# A minibinder against a Sigma-70 family sigma factor

An arginine in a target loop is the landmark of this site, meeting the starting binder through a salt bridge, hydrogen bonds and packing. Beside it lies a helical surface rich in phenylalanine. The target is an RNA polymerase sigma factor (Sigma-70 family) from Hyphomicrobiales, and the minibinder has 75 residues. Every structure and binding effect here is computed, not measured.

Target sequence: MIDMSRSGDLQAEIVSLIPALRAFARTFHRNSVDAEDLVQETLTKALANLGQFDPGTRMKSWLFTIMRNTFCTKFRIAKREAPGSKKCVSGSGVELPSQE

Starting binder: MEDEEVLSLVDVIILIQMGGLSYSQKVKLEKAVKEYDRAVFEKVMSDEDFDESTAIELRKKFHEKVMEILKENKN

Modelled complex:
Amino acid sequence: MIDMSRSGDLQAEIVSLIPALRAFARTFHRNSVDAEDLVQETLTKALANLGQFDPGTRMKSWLFTIMRNTFCTKFRIAKREAPGSKKCVSGSGVELPSQE
Amino acid sequence: MEDEEVLSLVDVIILIQMGGLSYSQKVKLEKAVKEYDRAVFEKVMSDEDFDESTAIELRKKFHEKVMEILKENKN
């Protein structure tokens, strides 16, 4: 269980990492609208799942893993609309319990 | 080279899916995608700050590799 003081600290740390998260989003999307959408979705997931953050790990690593998995999941969804295979990563990545 | 002209990952994934590439080009592009993804993720997970300068540097290397592969069939 996370106390309220720690929750505020974690949120402040997330906010401090937003510029880096934007830079990371541009490695997936050159279009700025799509990159900002990926940032927003990543932040929404991170804040919704803050209680799952492992204090023994770095917040940067956790956030960037969420973003990469978010992109991978969207790519898989797009491929399903076209007839095809599933190629999204499985294995060592962090996976959130839910997607929208 | 302008930032909006420098490819990112999704652009190349779409290119591979659209067809019209030789088998050799498709294999090389898929390998380039995997190597780019690994290089970006390793850089992101390092203790160094990840910023726009680092991101564009990695993207430019990826872009140049992709263009080299695409030239194999250019007429």

Each variant is built from and compared with the incumbent, the best design so far. Mutated residues belong to the binder, and their contact partners to the target.

## The Arg30 loop and the Lys60 edge

S8L+Q17E+E48Q changes Ser8, which hydrogen-bonds to the backbone of target Arg26 and Arg30; Gln17, which grazes Lys79; and Glu48, whose backbone bonds to Lys60. This variant will presumably bind far more weakly than the incumbent. It cannot be placed reliably on the target, so no contacts explain the loss.

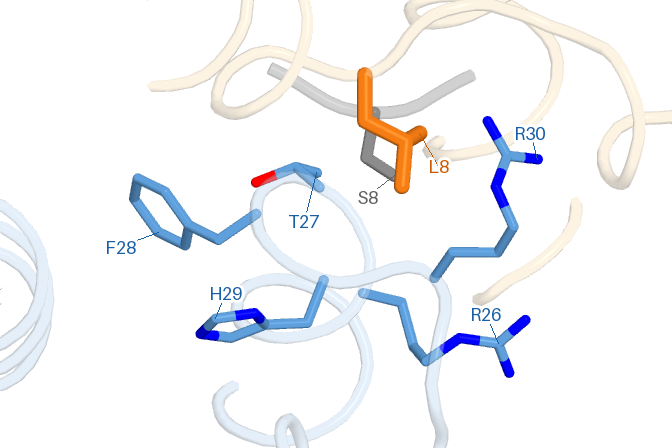
S8L beside target Arg26 through Arg30, with the old side chain gray, the new one orange and target residues blue. The close-ups each come from a single predicted structure, whose polar contacts are dashed; the discussion ignores those that don't recur across predictions.

D3S+L9Y+D11E alters Asp3 and Asp11, salt-bridged to target Arg26 and Arg30 respectively, and Leu9, which rests against Phe28 and Phe71. Relative to the incumbent, it greatly weakens the predicted association. Again the binding geometry is uncertain; lost charge pairing and crowding are both possible causes.

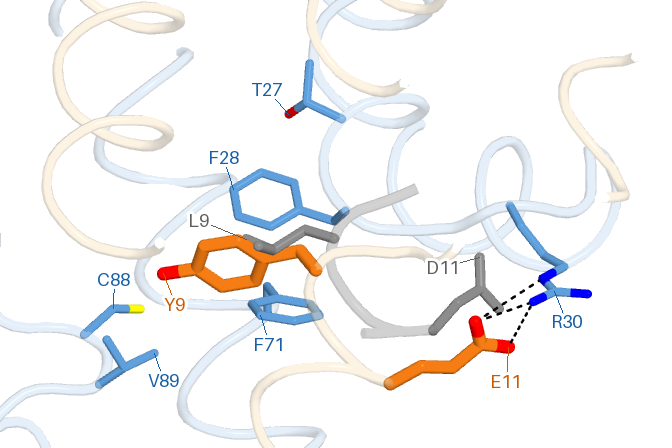
L9Y+D11E with target Thr27, Phe28, Arg30 and Phe71.

In E5D+D47E+F50Y, the original Glu5 skims target Arg30, Asp47 pairs with Arg58, and Phe50 lies across Ala23, Phe24, Thr27 and Phe64. The variant is predicted to perform worse than the incumbent. The binder shifts, Glu47 loses the salt bridge, and Tyr50 retains packing only with Phe24 while its backbone bonds to Lys60. Either loss could matter.

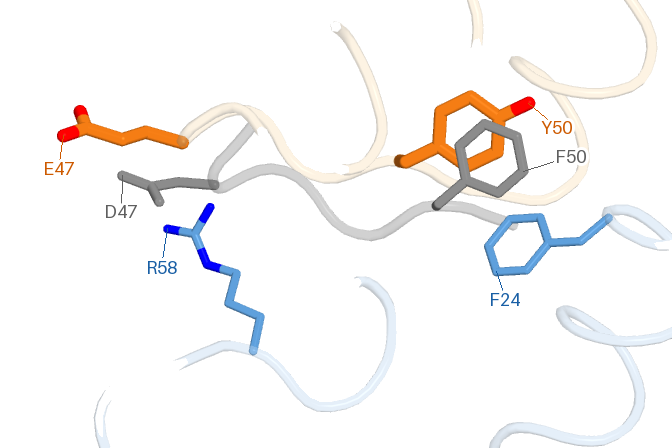
F50Y+D47E near target Phe24 and Arg58, with the old binder laid onto the new pose.

S8A removes the hydroxyl that bonds to the backbone of target Arg26 and Arg30. It is flagged as probably tighter in the prediction and becomes the incumbent. Ala8 still nestles against Phe28, His29 and Arg30, suggesting that a compact fit matters more here than hydrogen bonds, which carry a cost in shedding water.

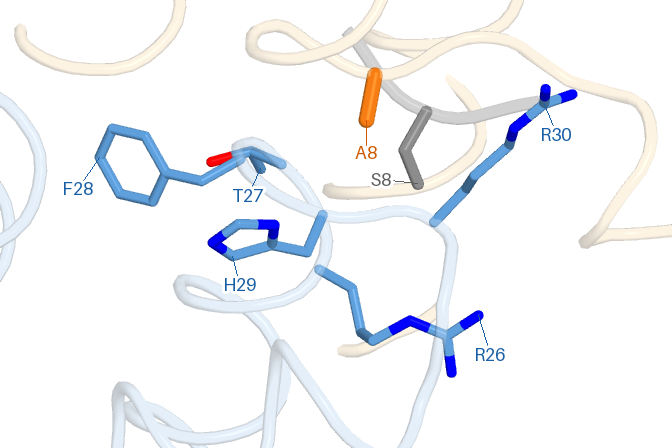
S8A against target Arg26 through Arg30.

## The phenylalanine surface

V44Y enlarges a valine that sits against target Phe24 and Phe64. The variant is expected to bind more weakly than the incumbent. Tyr44 keeps those partners, adds packing with Ala20 and Lys60, and bonds to the Lys60 backbone. The contacts do not explain the decline, though the ring may be too bulky to sit comfortably.

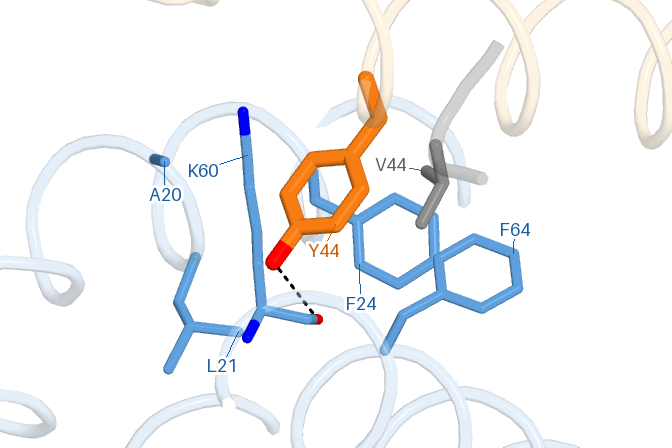
V44Y among target Ala20, Phe24, Lys60 and Phe64.

L9T+V10M+R59Q replaces Leu9, against target Phe28 and Phe71; Val10, against His29, Phe71 and Phe75; and Arg59, against Thr27 and Arg30 and near the like-charged Arg26. The modelled association weakens sharply. The binder shifts, Met10 lacks the Phe75 contact, and Gln59 trades its packing for a bond to the Arg26 backbone. Thr9 keeps its neighbours but may be too polar for them; no single cause is isolated.

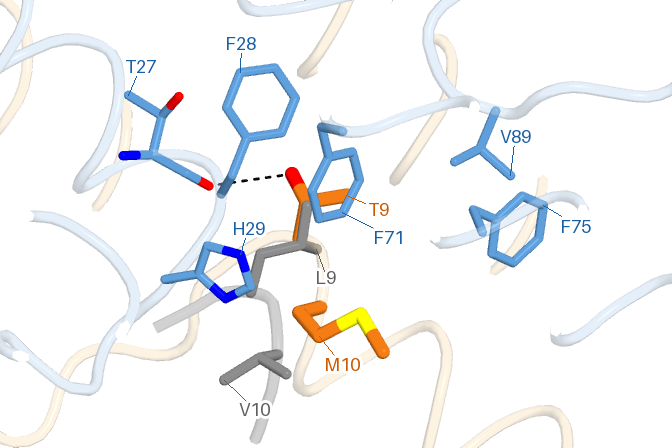
V10M+L9T with target Thr27, Phe28, His29, Phe71 and Phe75.

E30K+F41W changes Glu30, which has no consistent partner, and Phe41, which only brushes target Thr65 and Arg68. The variant is predicted to outperform the incumbent, and both mutations carry forward. Trp41 presses against Phe24, Phe64 and Thr65, while Lys30 meets Gly93. The broader indole plausibly covers more nonpolar surface, although this pair cannot apportion credit.

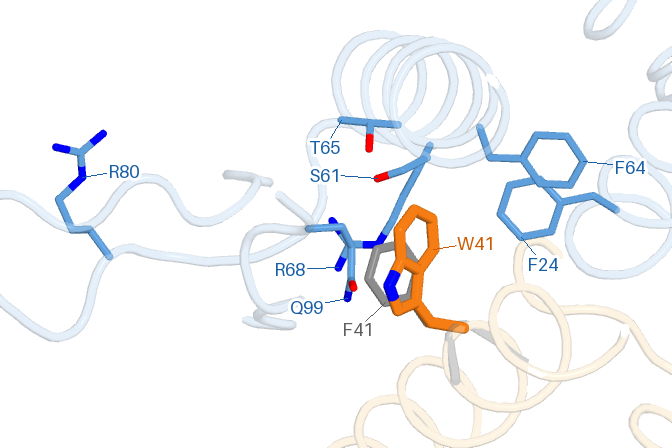
F41W among target Phe24, Phe64, Thr65 and Arg68.

V44A trims the valine facing target Phe24 and Phe64. Its predicted binding is probably indistinguishable from the incumbent's, so Val44 stays. Ala44 still reaches both rings. Its backbone bond to Lys60 disappears, but binder Ser46 and Glu48 gain such bonds, perhaps compensating.

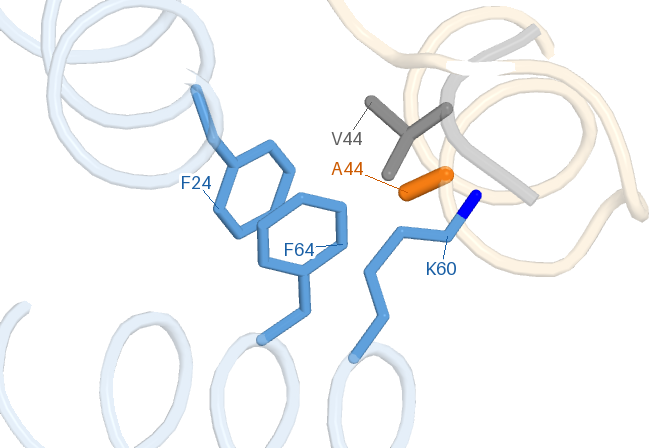
V44A with target Phe24, Lys60 and Phe64.

V33Y+K34Y+F50L replaces Val33 and Lys34, at the fringe of target Val94 through Leu96, and Phe50, here against Ala23 and Phe24. Binding is expected to be much weaker than the incumbent's. Both tyrosines reach Val89, Tyr33 also meets Ile77, and Leu50 keeps the same partners. Leucine may cover them less well, but the contacts give no clear cause.

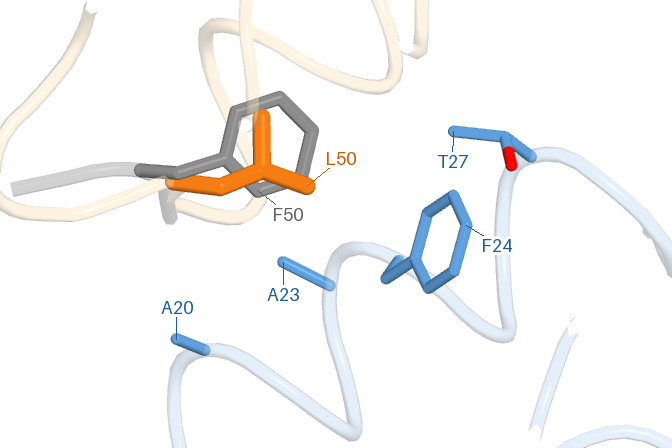
F50L beside target Ala20, Ala23, Phe24 and Thr27.

## The Arg68 flank and neighbouring patches

D37E lengthens an aspartate that pairs with target Arg68 and touches Leu96. Relative to the incumbent, the computed association is essentially unchanged, and Asp37 stays. Glu37 hydrogen-bonds to Ser90 instead, which may offset the lost salt bridge.

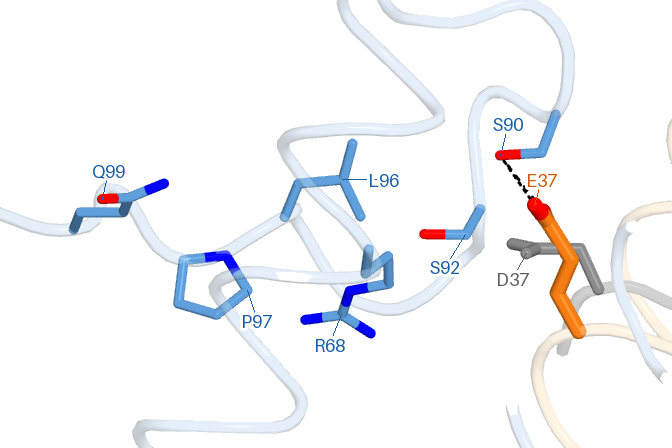
D37E with target Arg68, Ser90 and Leu96.

A8T+K30W enlarges Ala8, tucked against target Phe28, His29 and Arg30, and Lys30, next to Gly93. The variant performs far worse than the incumbent in the prediction. Thr8 bonds to the target backbone but loses packing with Phe28, and Trp30 only grazes Ile77. This fits a preference for a small residue at binder position 8, without proving it.

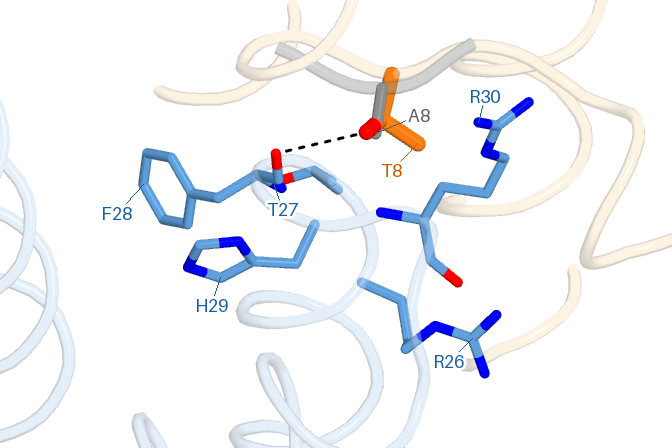
A8T beside target Arg26 through Arg30.

D37E+W41F changes the aspartate paired with target Arg68 and the tryptophan against Phe24, Phe64 and Thr65. The prediction flags it as probably looser than the incumbent. Phe41 lies against Leu96 and Pro97 instead, and Glu37 makes only glancing contacts. Since D37E alone is neutral, losing tryptophan from the aromatic patch is the likelier cause.

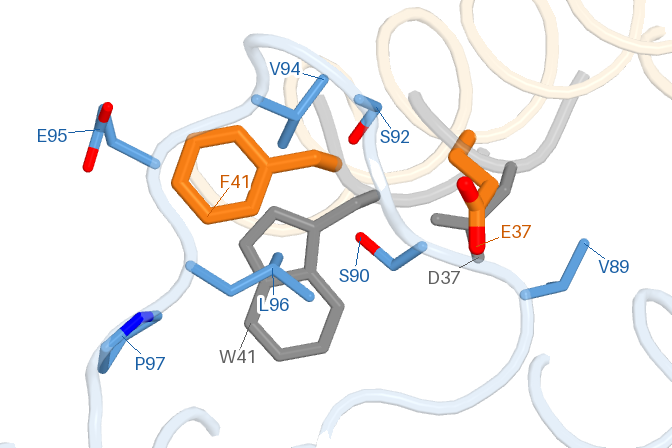
W41F+D37E with target Val89, Ser90, Leu96 and Pro97.

Q17R+V44A+K61V alters Gln17, which skims target Phe75; Val44, against Phe24 and Phe64; and Lys61, which has no lasting partner. The variant is expected to bind more strongly and becomes the incumbent. Arg17 bonds to the Phe75 backbone and touches Pro97, Ala44 keeps valine's contacts, and Val61 stays unengaged. Binder Asp37 and Trp41 also gain target Arg80. V44A alone is neutral, so Arg17 is a plausible contributor, though it is not isolated.

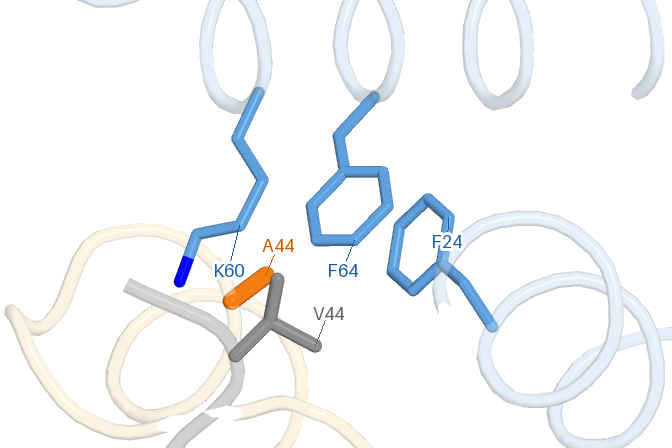
V44A facing target Phe24, Lys60 and Phe64.

## Around Thr27 and the adjoining loop

L9Y+V33P replaces Leu9, against target Phe28 and Phe71, and Val33, in slight contact with Leu96. The predicted association weakens greatly. Tyr9 keeps its partners and adds Ile77, but binder Ile13 loses Phe71, and Pro33 has no stable contact. Tyrosine may crowd its neighbour, or proline may disrupt the binder's second helix.

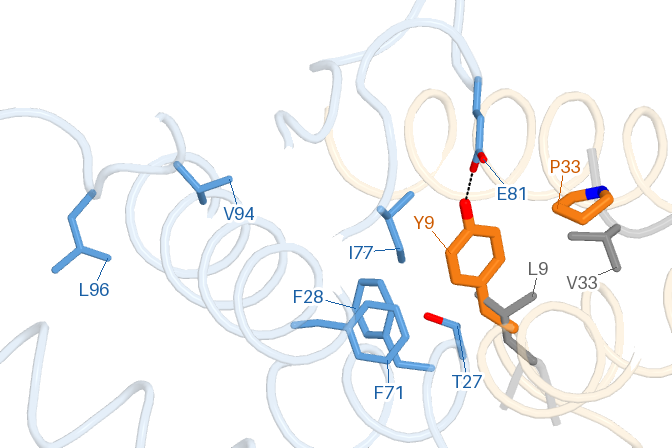
L9Y+V33P with target Phe28, Phe71, Ile77 and Leu96.

E4D shortens a glutamate that hydrogen-bonds to target Ser32 and, through its backbone, to Arg30. Its modelled performance is on par with the incumbent's, and Glu4 stays. Asp4 retains only the Arg30 bond, suggesting that the Ser32 bonds add little.

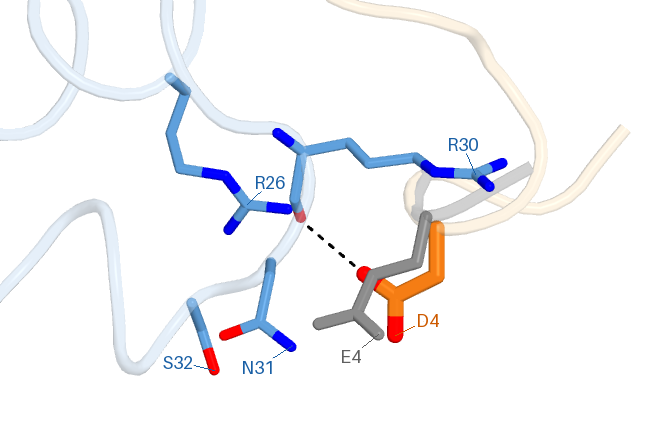
E4D near target Arg26, Arg30, Asn31 and Ser32.

Y36L removes a tyrosine that leans on target Thr27 and bonds to its backbone. The prediction flags it as probably far looser than the incumbent. Leu36 scarcely reaches Thr27, and binder Asp37 and Trp41 lose target Arg80. Tyrosine's reach and hydroxyl together seem to anchor this helix.

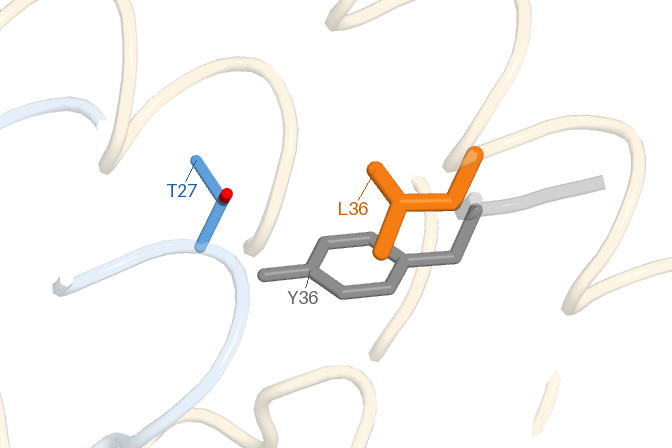
Y36L beside target Thr27.

E4D+K34Q changes Glu4, bonded to target Arg30 and Ser32, and Lys34, which brushes Glu95. The variant will presumably bind about as well as the incumbent, and is not retained. Asp4 again loses Ser32, and Gln34 has no regular partner. Binder Arg17 swaps its Phe75 hydrogen bond for packing and Asp37 loses target Arg80, so neither polar link appears essential.

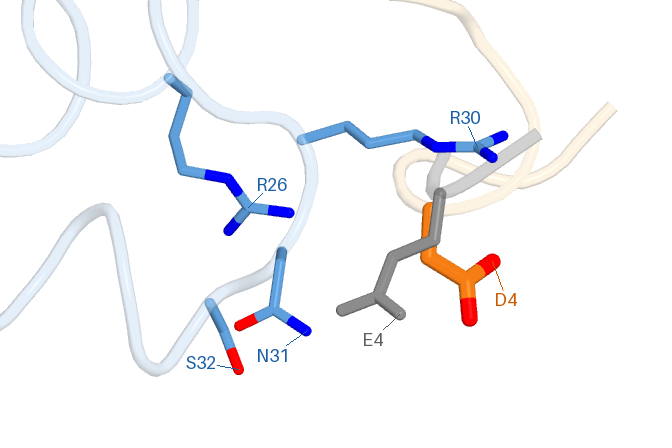
E4D with target Arg26 and Arg30 through Ser32.

D3T+A8L+F50L replaces Asp3, paired with target Arg26; Ala8, against Phe28 through Arg30; and Phe50, across Ala23, Phe24, Thr27 and Phe64. The computed association is far weaker than the incumbent's, and no dependable complex emerges. Both variants carrying Leu8 end this way, hinting at crowding, but each includes other mutations.

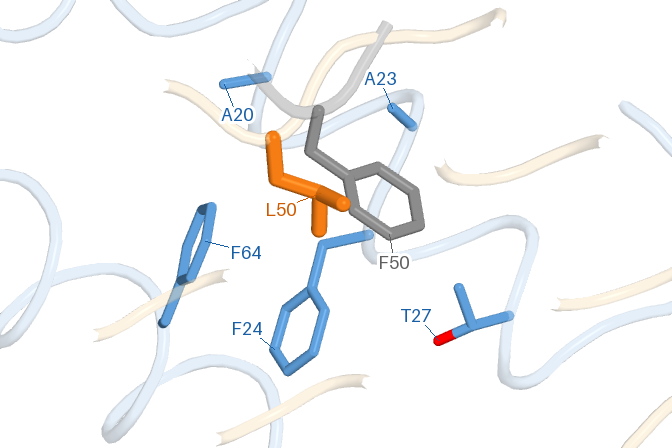
F50L among target Ala23, Phe24, Thr27 and Phe64.

## The whole interface

The best design overall is S8A+Q17R+E30K+F41W+V44A+K61V. It is predicted to bind far better than the start, with a confidently modelled interface.

Final binder: MEDEEVLALVDVIILIRMGGLSYSQKVKLKKAVKEYDRAVWEKAMSDEDFDESTAIELRKVFHEKVMEILKENKN

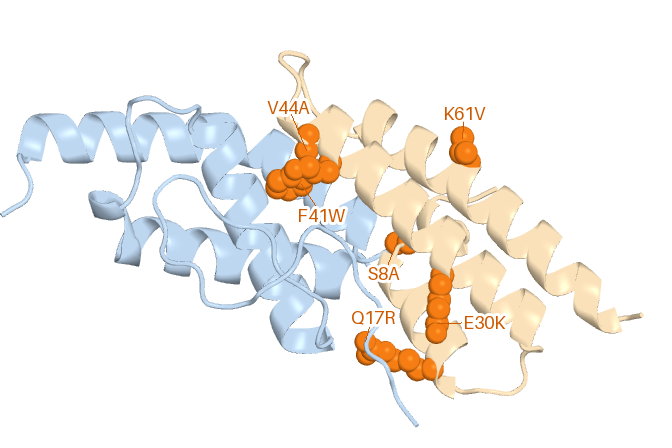
The final complex, with the target pale blue, the binder pale orange and side chains that differ from the start as orange spheres.

The predictions most clearly favor alanine at binder position 8 against the target's Arg30 loop, tyrosine at 36 reaching Thr27, and tryptophan at 41 over Phe24 and Phe64, with a small nonpolar alanine or valine beside it at 44.

On evidence from combined mutations, they also favor keeping aliphatic Leu9 and Val10 against target Phe71, aromatic Phe50 against Ala23 and Phe24, and Arg17 near Phe75. Binder Asp3, Asp11 and Asp47 remain paired with target arginines, though none is tested alone, while positions 4 and 37 each tolerate either acidic residue.

The predictions disfavor tyrosine at 44 and leucine at 36 and, less certainly, larger residues at 8, hydroxyl-bearing replacements at 9 and proline in the second helix. Across this site, they appear to reward a close fit more than added contacts.